The target was a bacterial transglycosylase SLT domain-containing protein.

Target sequence: MENYYANECCRGRVHRIPCGGNIDTWIAEACRAAGLPNTEGWVRGYKTLCERESSYNPNAINTTDYNAHGATVRDGHPLNCSRGLAQCIPLTFAEYHAAGTSKSIYDPVANIAASMGYVRQKYHVSSNGSDLAAKVQQADPTRPPQGY

Starting binder sequence: MKEILEKLIKEYIEYVDESEDLIDEEELEEVLKSLKKDVFKAMAEKKDNEKLNKELKDVMKELEALEKSKDGKDEDELFDLFFRFIRLVRKNI

All structures and effects described here were computed, and none was confirmed by experiment.

## Candidate 1: Y12K

The replacement Y12K, in the binder's first helix, gave a far poorer predicted binder. Tyr12 had rested against target Phe93 and Lys103 and hydrogen-bonded to the backbone of Lys103 and Ile105. With lysine, the binder could not be placed reliably, plausibly because it lost the ring and brought a positive charge toward target Lys103.

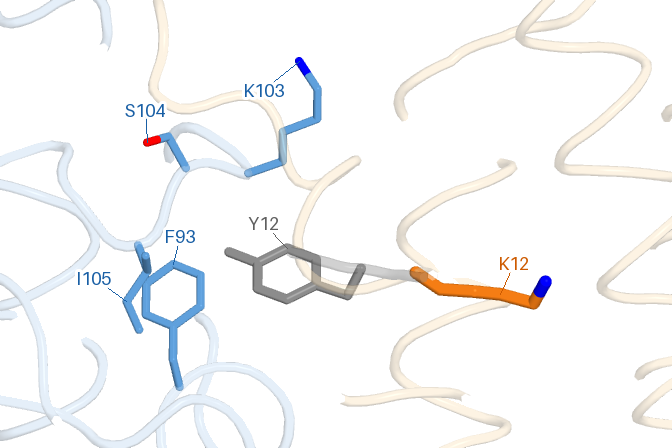
Y12K laid onto the earlier pose, with the old side chain gray, the new one orange and target Phe93, Lys103, Ser104 and Ile105 blue. Each close-up shows one of several predicted models, with close polar atoms joined by dashes; the text counts only contacts that most of the models share.

## Candidate 2: E14Q

With E14Q, also in helix 1, predicted affinity increased greatly, and this became the baseline. Gln14 kept the glutamate's contact with target Val73 but let go of Arg74. In helix 4, binder Asp76 and Asp80 engaged target Lys103, while binder Phe83 reached target Phe93. Removing the charge may have let the whole binder settle differently.

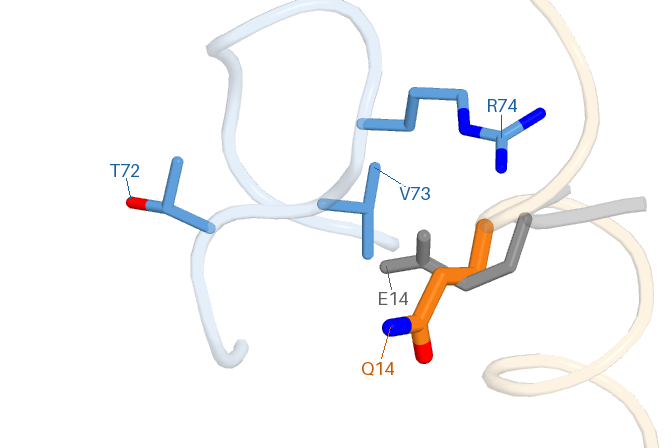
E14Q beside target Thr72, Val73 and Arg74.

## Candidate 3: Q14V, V16M, F83K

The modelled interface deteriorated sharply with Q14V, V16M and F83K, leaving no dependable pose. Binder Phe83 had lain against target Phe93, Ala94, His97 and Lys103, a patch likely to suit a ring better than a positive charge. The replacements in helix 1 and the following loop could also have contributed.

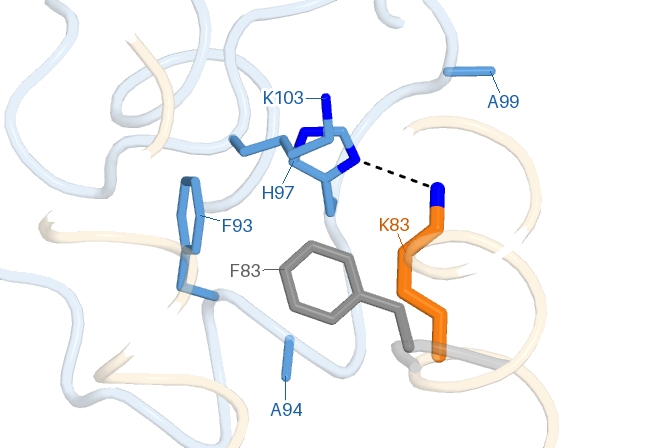
F83K among target Phe93, Ala94, His97 and Lys103.

## Candidate 4: D21K, D80E, R90K

Combining D21K in the loop with D80E and R90K in helix 4 produced a better predicted binder, and all three were carried forward. Binder Lys21 only grazed target Arg13. Binder Glu80 exchanged the aspartate's salt bridge with target Lys103 for a hydrogen bond to the Gly100 backbone. Binder Lys90 preserved the contact with target Leu91 and the salt bridge to Glu95, and now also lay against that glutamate. Elsewhere, binder Gln14 and Tyr15 engaged target Arg74. No single replacement could be credited.

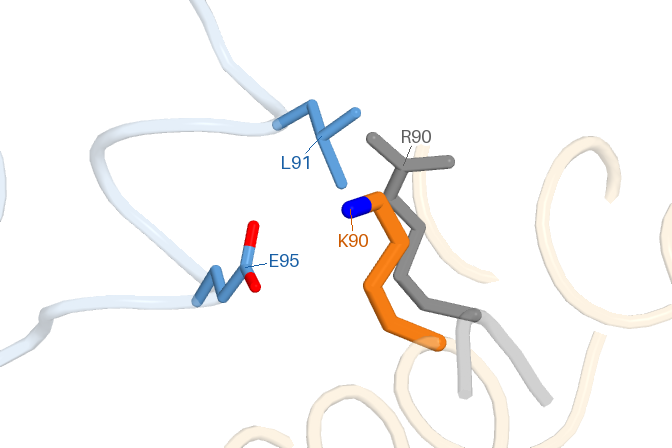
R90K next to target Leu91 and Glu95.

## Candidate 5: I13M, V16Q, I23H

Predicted affinity was essentially unchanged by I13M, V16Q and I23H, so the baseline stood. In helix 1, Met13 added target Val73 to the isoleucine's contacts with Leu79, Arg83 and Pro90. In the loop, Gln16 traded a backbone hydrogen bond with target Asp75 for bonds to Ser104 and Ile105, while binder position 23 remained unengaged. Contacts lost by binder Lys10 and Tyr15 may have offset these gains.

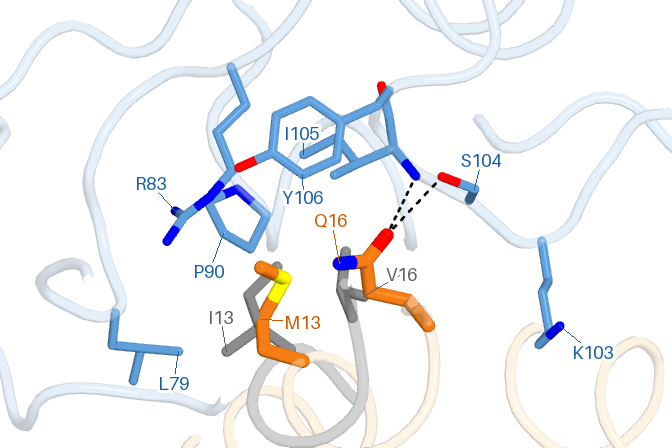
I13M and V16Q with target Leu79, Arg83, Pro90, Ser104, Ile105 and Tyr106.

## Candidate 6: K10E, I13M, F79I

Together, K10E, I13M and F79I decreased predicted affinity. Binder Glu10 still touched target Leu79, binder Ile79 in helix 4 still met target Lys103, and the methionine again reached target Val73. These contacts did not explain the decline, though binder Tyr12 losing its hydrogen bond to target Ile105 may have mattered.

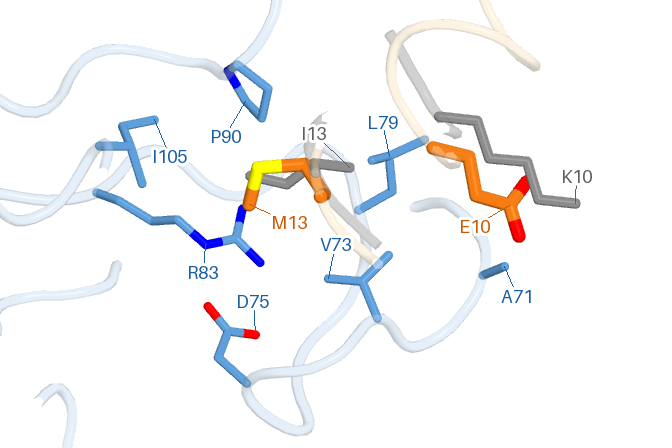
I13M and K10E near target Val73, Leu79, Arg83 and Pro90.

## Candidate 7: Y15D

Y15D, at the end of helix 1, made a much poorer predicted binder. Tyr15 had leaned on target Arg74, which the shorter aspartate scarcely reached despite its complementary charge. Backbone hydrogen bonds from binder Gln14, Glu20 and Leu22 also disappeared, suggesting that the ring had helped position the adjoining loop.

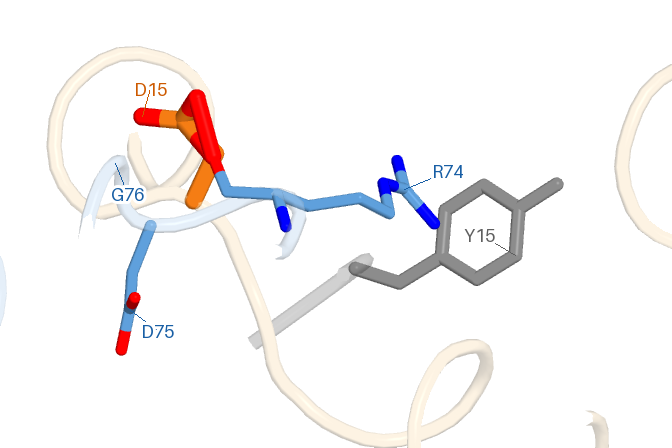
Y15D near target Arg74, Asp75 and Gly76, with the old binder laid onto the new pose.

## Candidate 8: E18K, L22Y, E27P

The modelled interface deteriorated with E18K and L22Y in the loop and E27P in helix 2. Binder Glu18 had touched target Arg16, binder Leu22 had met target Arg74 and Lys103, and binder Glu27 had formed a salt bridge with that same Arg74. None of the new residues held a steady contact. Removing acids probably suited this basic surface poorly, and proline may have disturbed the helix.

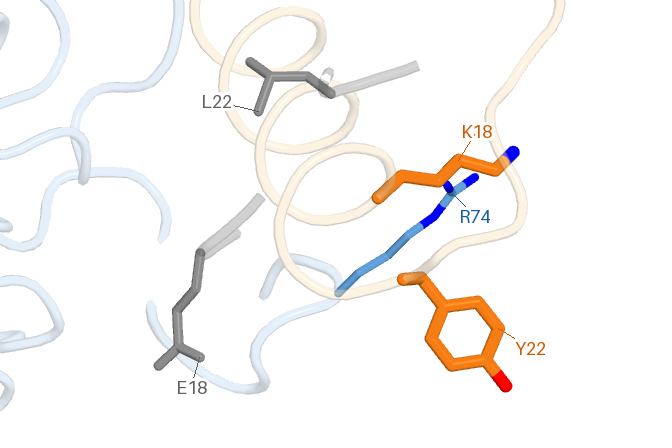
E18K and L22Y with target Arg74, the old binder laid onto the new pose.

## Candidate 9: E18D, E80R, R87M

A large decrease in predicted affinity followed E18D, E80R and R87M. Binder Asp18 stayed on target Arg16 and added a backbone hydrogen bond. In helix 4, however, Arg80 lost the bond to the target backbone at Gly100, and binder Met87 lost those at Glu95 and His97. Methionine cannot donate hydrogen bonds as arginine does, so this helix seemed the likelier source of trouble.

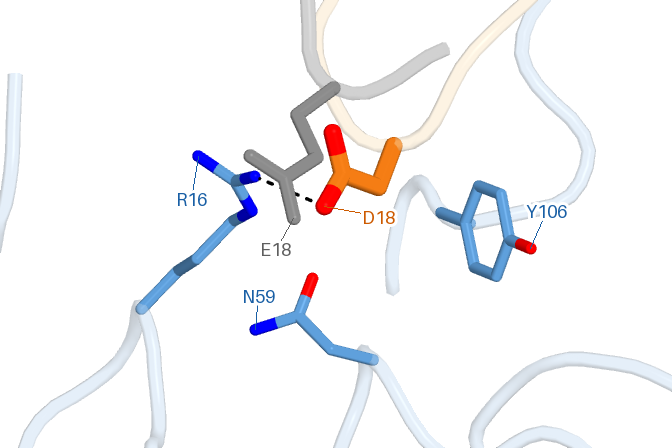
E18D with target Arg16, Asn59 and Tyr106.

## Candidate 10: E18D, E75N, K90I

The candidate carrying E18D, E75N and K90I was a far poorer predicted binder. Helix 4 lost salt bridges at both ends: Asn75 no longer held target Lys103, and binder Ile90 touched target Leu91 and Glu95 without a charge to offer. Binder Asp18 also left target Arg16. The missing charge pairs were a plausible cause, though not an isolated one.

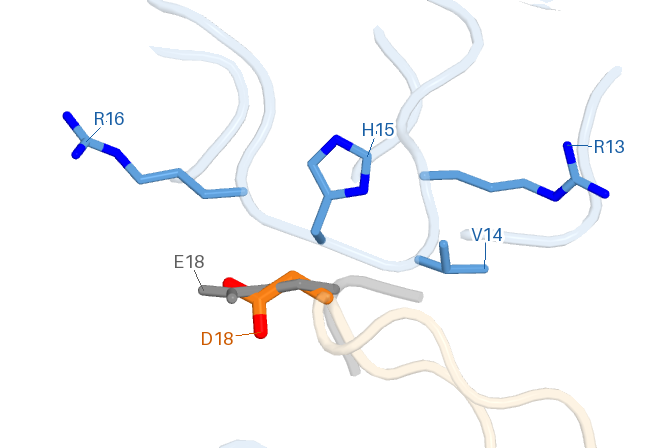
E18D with target Arg13, Val14, His15 and Arg16.

## Candidate 11: R87E

On its own, R87E in helix 4 caused the modelled interface to deteriorate severely. Arg87 had lain against target Glu95 and hydrogen-bonded to the backbone there and at His97. Glutamate gave no trustworthy pose, probably because it could not donate those bonds and faced another acid.

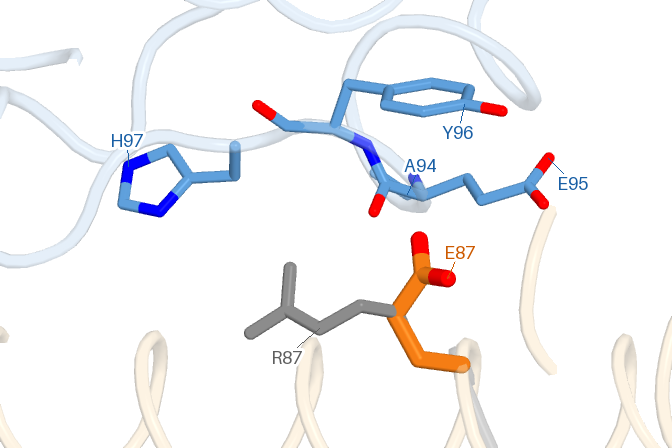
R87E laid onto the earlier pose beside target Ala94, Glu95, Tyr96 and His97.

## Candidate 12: I13Y, R87Y, K90N

Predicted affinity decreased steeply with I13Y, R87Y and K90N. Binder Tyr13 gained contact with target Val73 and a hydrogen bond to Arg83. Binder Tyr87, however, lost the arginine's bonds to the target backbone, and binder Asn90 offered target Glu95 a hydrogen bond in place of a salt bridge. Removing both positive charges near that acid may have outweighed any gain.

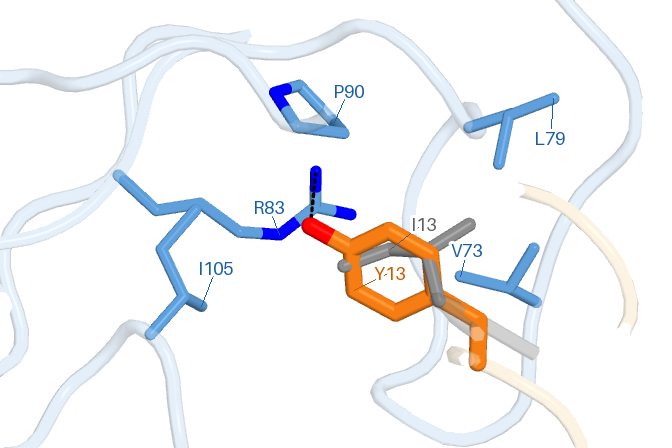
I13Y among target Val73, Leu79, Arg83 and Pro90.

## Candidate 13: V16Q, E18V

The loop replacements V16Q and E18V left predicted affinity about level and were not kept. Binder Gln16 again bonded to target Ser104 and Ile105, while binder position 18 switched from target Arg16 to Lys103. Binder Glu20 and Leu22 released that lysine, so the loop appeared to exchange comparable contacts.

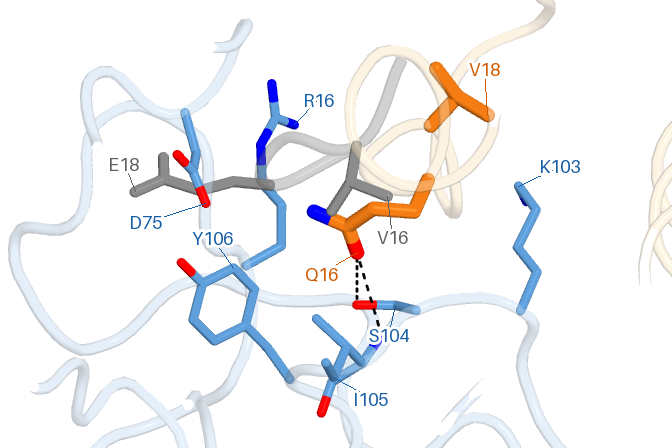
V16Q and E18V with target Arg16, Lys103, Ser104 and Ile105.

## Candidate 14: E75D

E75D, in helix 4, yielded a much poorer predicted binder. Glu75 had lain along target Lys103 in a salt bridge, whereas aspartate only brushed it. The charge was the same and the side chain one methylene shorter, which pointed to reach as the requirement. Binder Tyr12 also lost its bond to target Ile105.

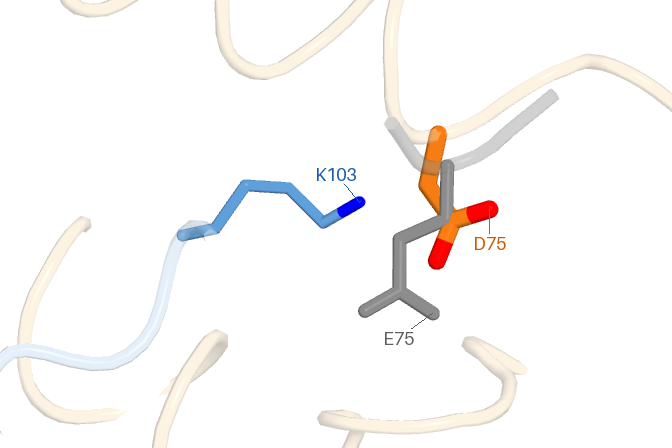
E75D beside target Lys103.

## Candidate 15: I13M, F40K

The modelled interface improved with I13M and F40K, and both entered the baseline. Binder Met13 spread across target Val73, Leu79, Arg83 and Pro90, a largely nonpolar patch suited to its flexible chain, and made a backbone hydrogen bond with Arg74. Binder Asp17 gained a salt bridge to that arginine as binder Gln14 and Tyr15 released it. Lys40, in helix 2, made no steady target contact, nor had the phenylalanine. Since earlier candidates with Met13 had brought no gain, an indirect contribution from F40K remained possible.

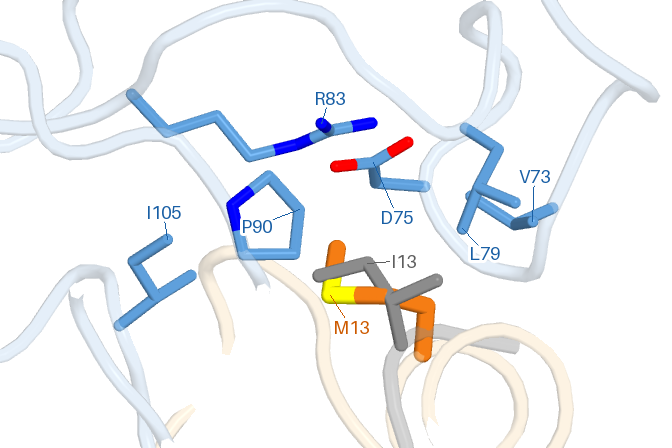
I13M among target Val73, Leu79, Arg83 and Pro90.

## Candidate 16: V16Q, E18V

Repeated on the new baseline, V16Q and E18V decreased predicted affinity. Binder Gln16 bonded to target Ser104 and Ile105 as before, and binder Val18 touched target Arg74. This time both positions gave up target Tyr106, position 18 also left target Asn59, and binder Asp17 lost packing against target Arg74 and Asp75. The rearranged loop apparently had more to lose.

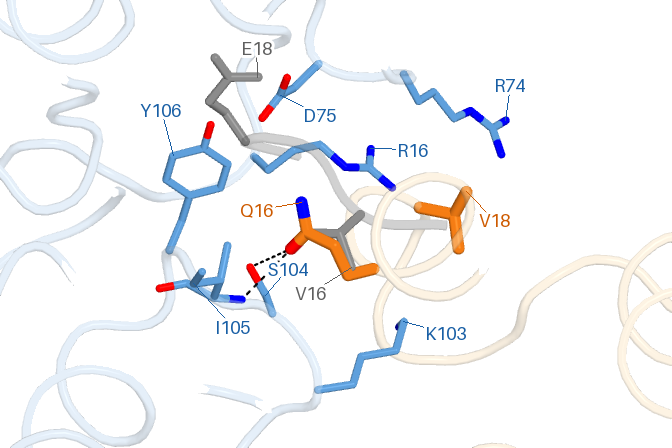
V16Q and E18V with target Arg74, Asp75, Ser104, Ile105 and Tyr106.

## Candidate 17: I9L

A poorer predicted binder resulted from I9L in helix 1. Leucine kept the contact with target Leu91 and added Leu79 and Pro90. Yet binder Met13 and Glu27 lost their polar links to target Arg74, suggesting that the altered branching shifted the binder at a cost elsewhere.

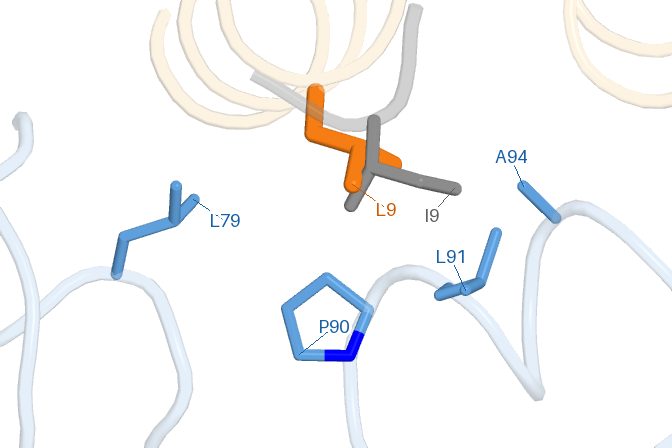
I9L beside target Leu79, Pro90, Leu91 and Ala94.

## The resulting design

Candidate 15 was the best overall and a far better predicted binder than the start, with a confidently modelled interface. It carried I13M, E14Q, D21K, F40K, D80E and R90K.

Final sequence: MKEILEKLIKEYMQYVDESEKLIDEEELEEVLKSLKKDVKKAMAEKKDNEKLNKELKDVMKELEALEKSKDGKDEDELFELFFRFIRLVKKNI

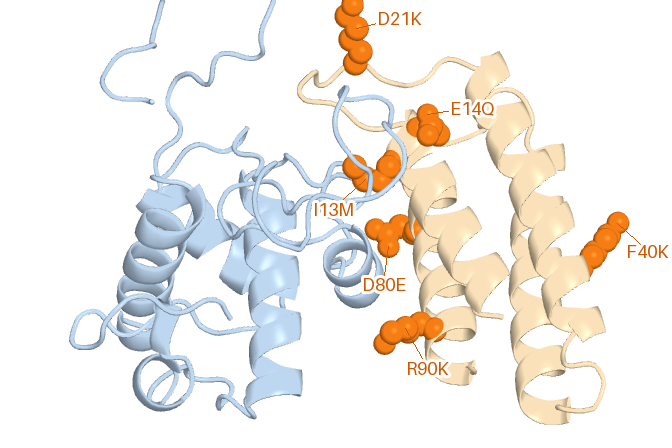
The final complex, with the target pale blue, the binder pale orange and side chains that differ from the start as orange spheres.

## What the predictions favored

The predictions favored a nonpolar core supplied by binder helices 1 and 4: aromatic Tyr12 and Phe83 against target Phe93, isoleucine at position 9 against target Leu91, and methionine at 13, adopted together with Lys40, across target Val73, Leu79 and Pro90. Neutral glutamine was strongly preferred to glutamate at binder position 14.

Around that core they favored long, complementary charges: binder Glu75 for target Lys103, binder Arg87 and Lys90 for target Glu95, and binder Asp17 and Glu27 as partners for target Arg74. The clearest things to avoid in the binder were lysine for Tyr12, aspartate for Tyr15, a shorter acid at 75 and a reversed charge at 87. Extra local contacts, as at binder positions 9 and 16, brought no predicted benefit in candidates that gave up other links.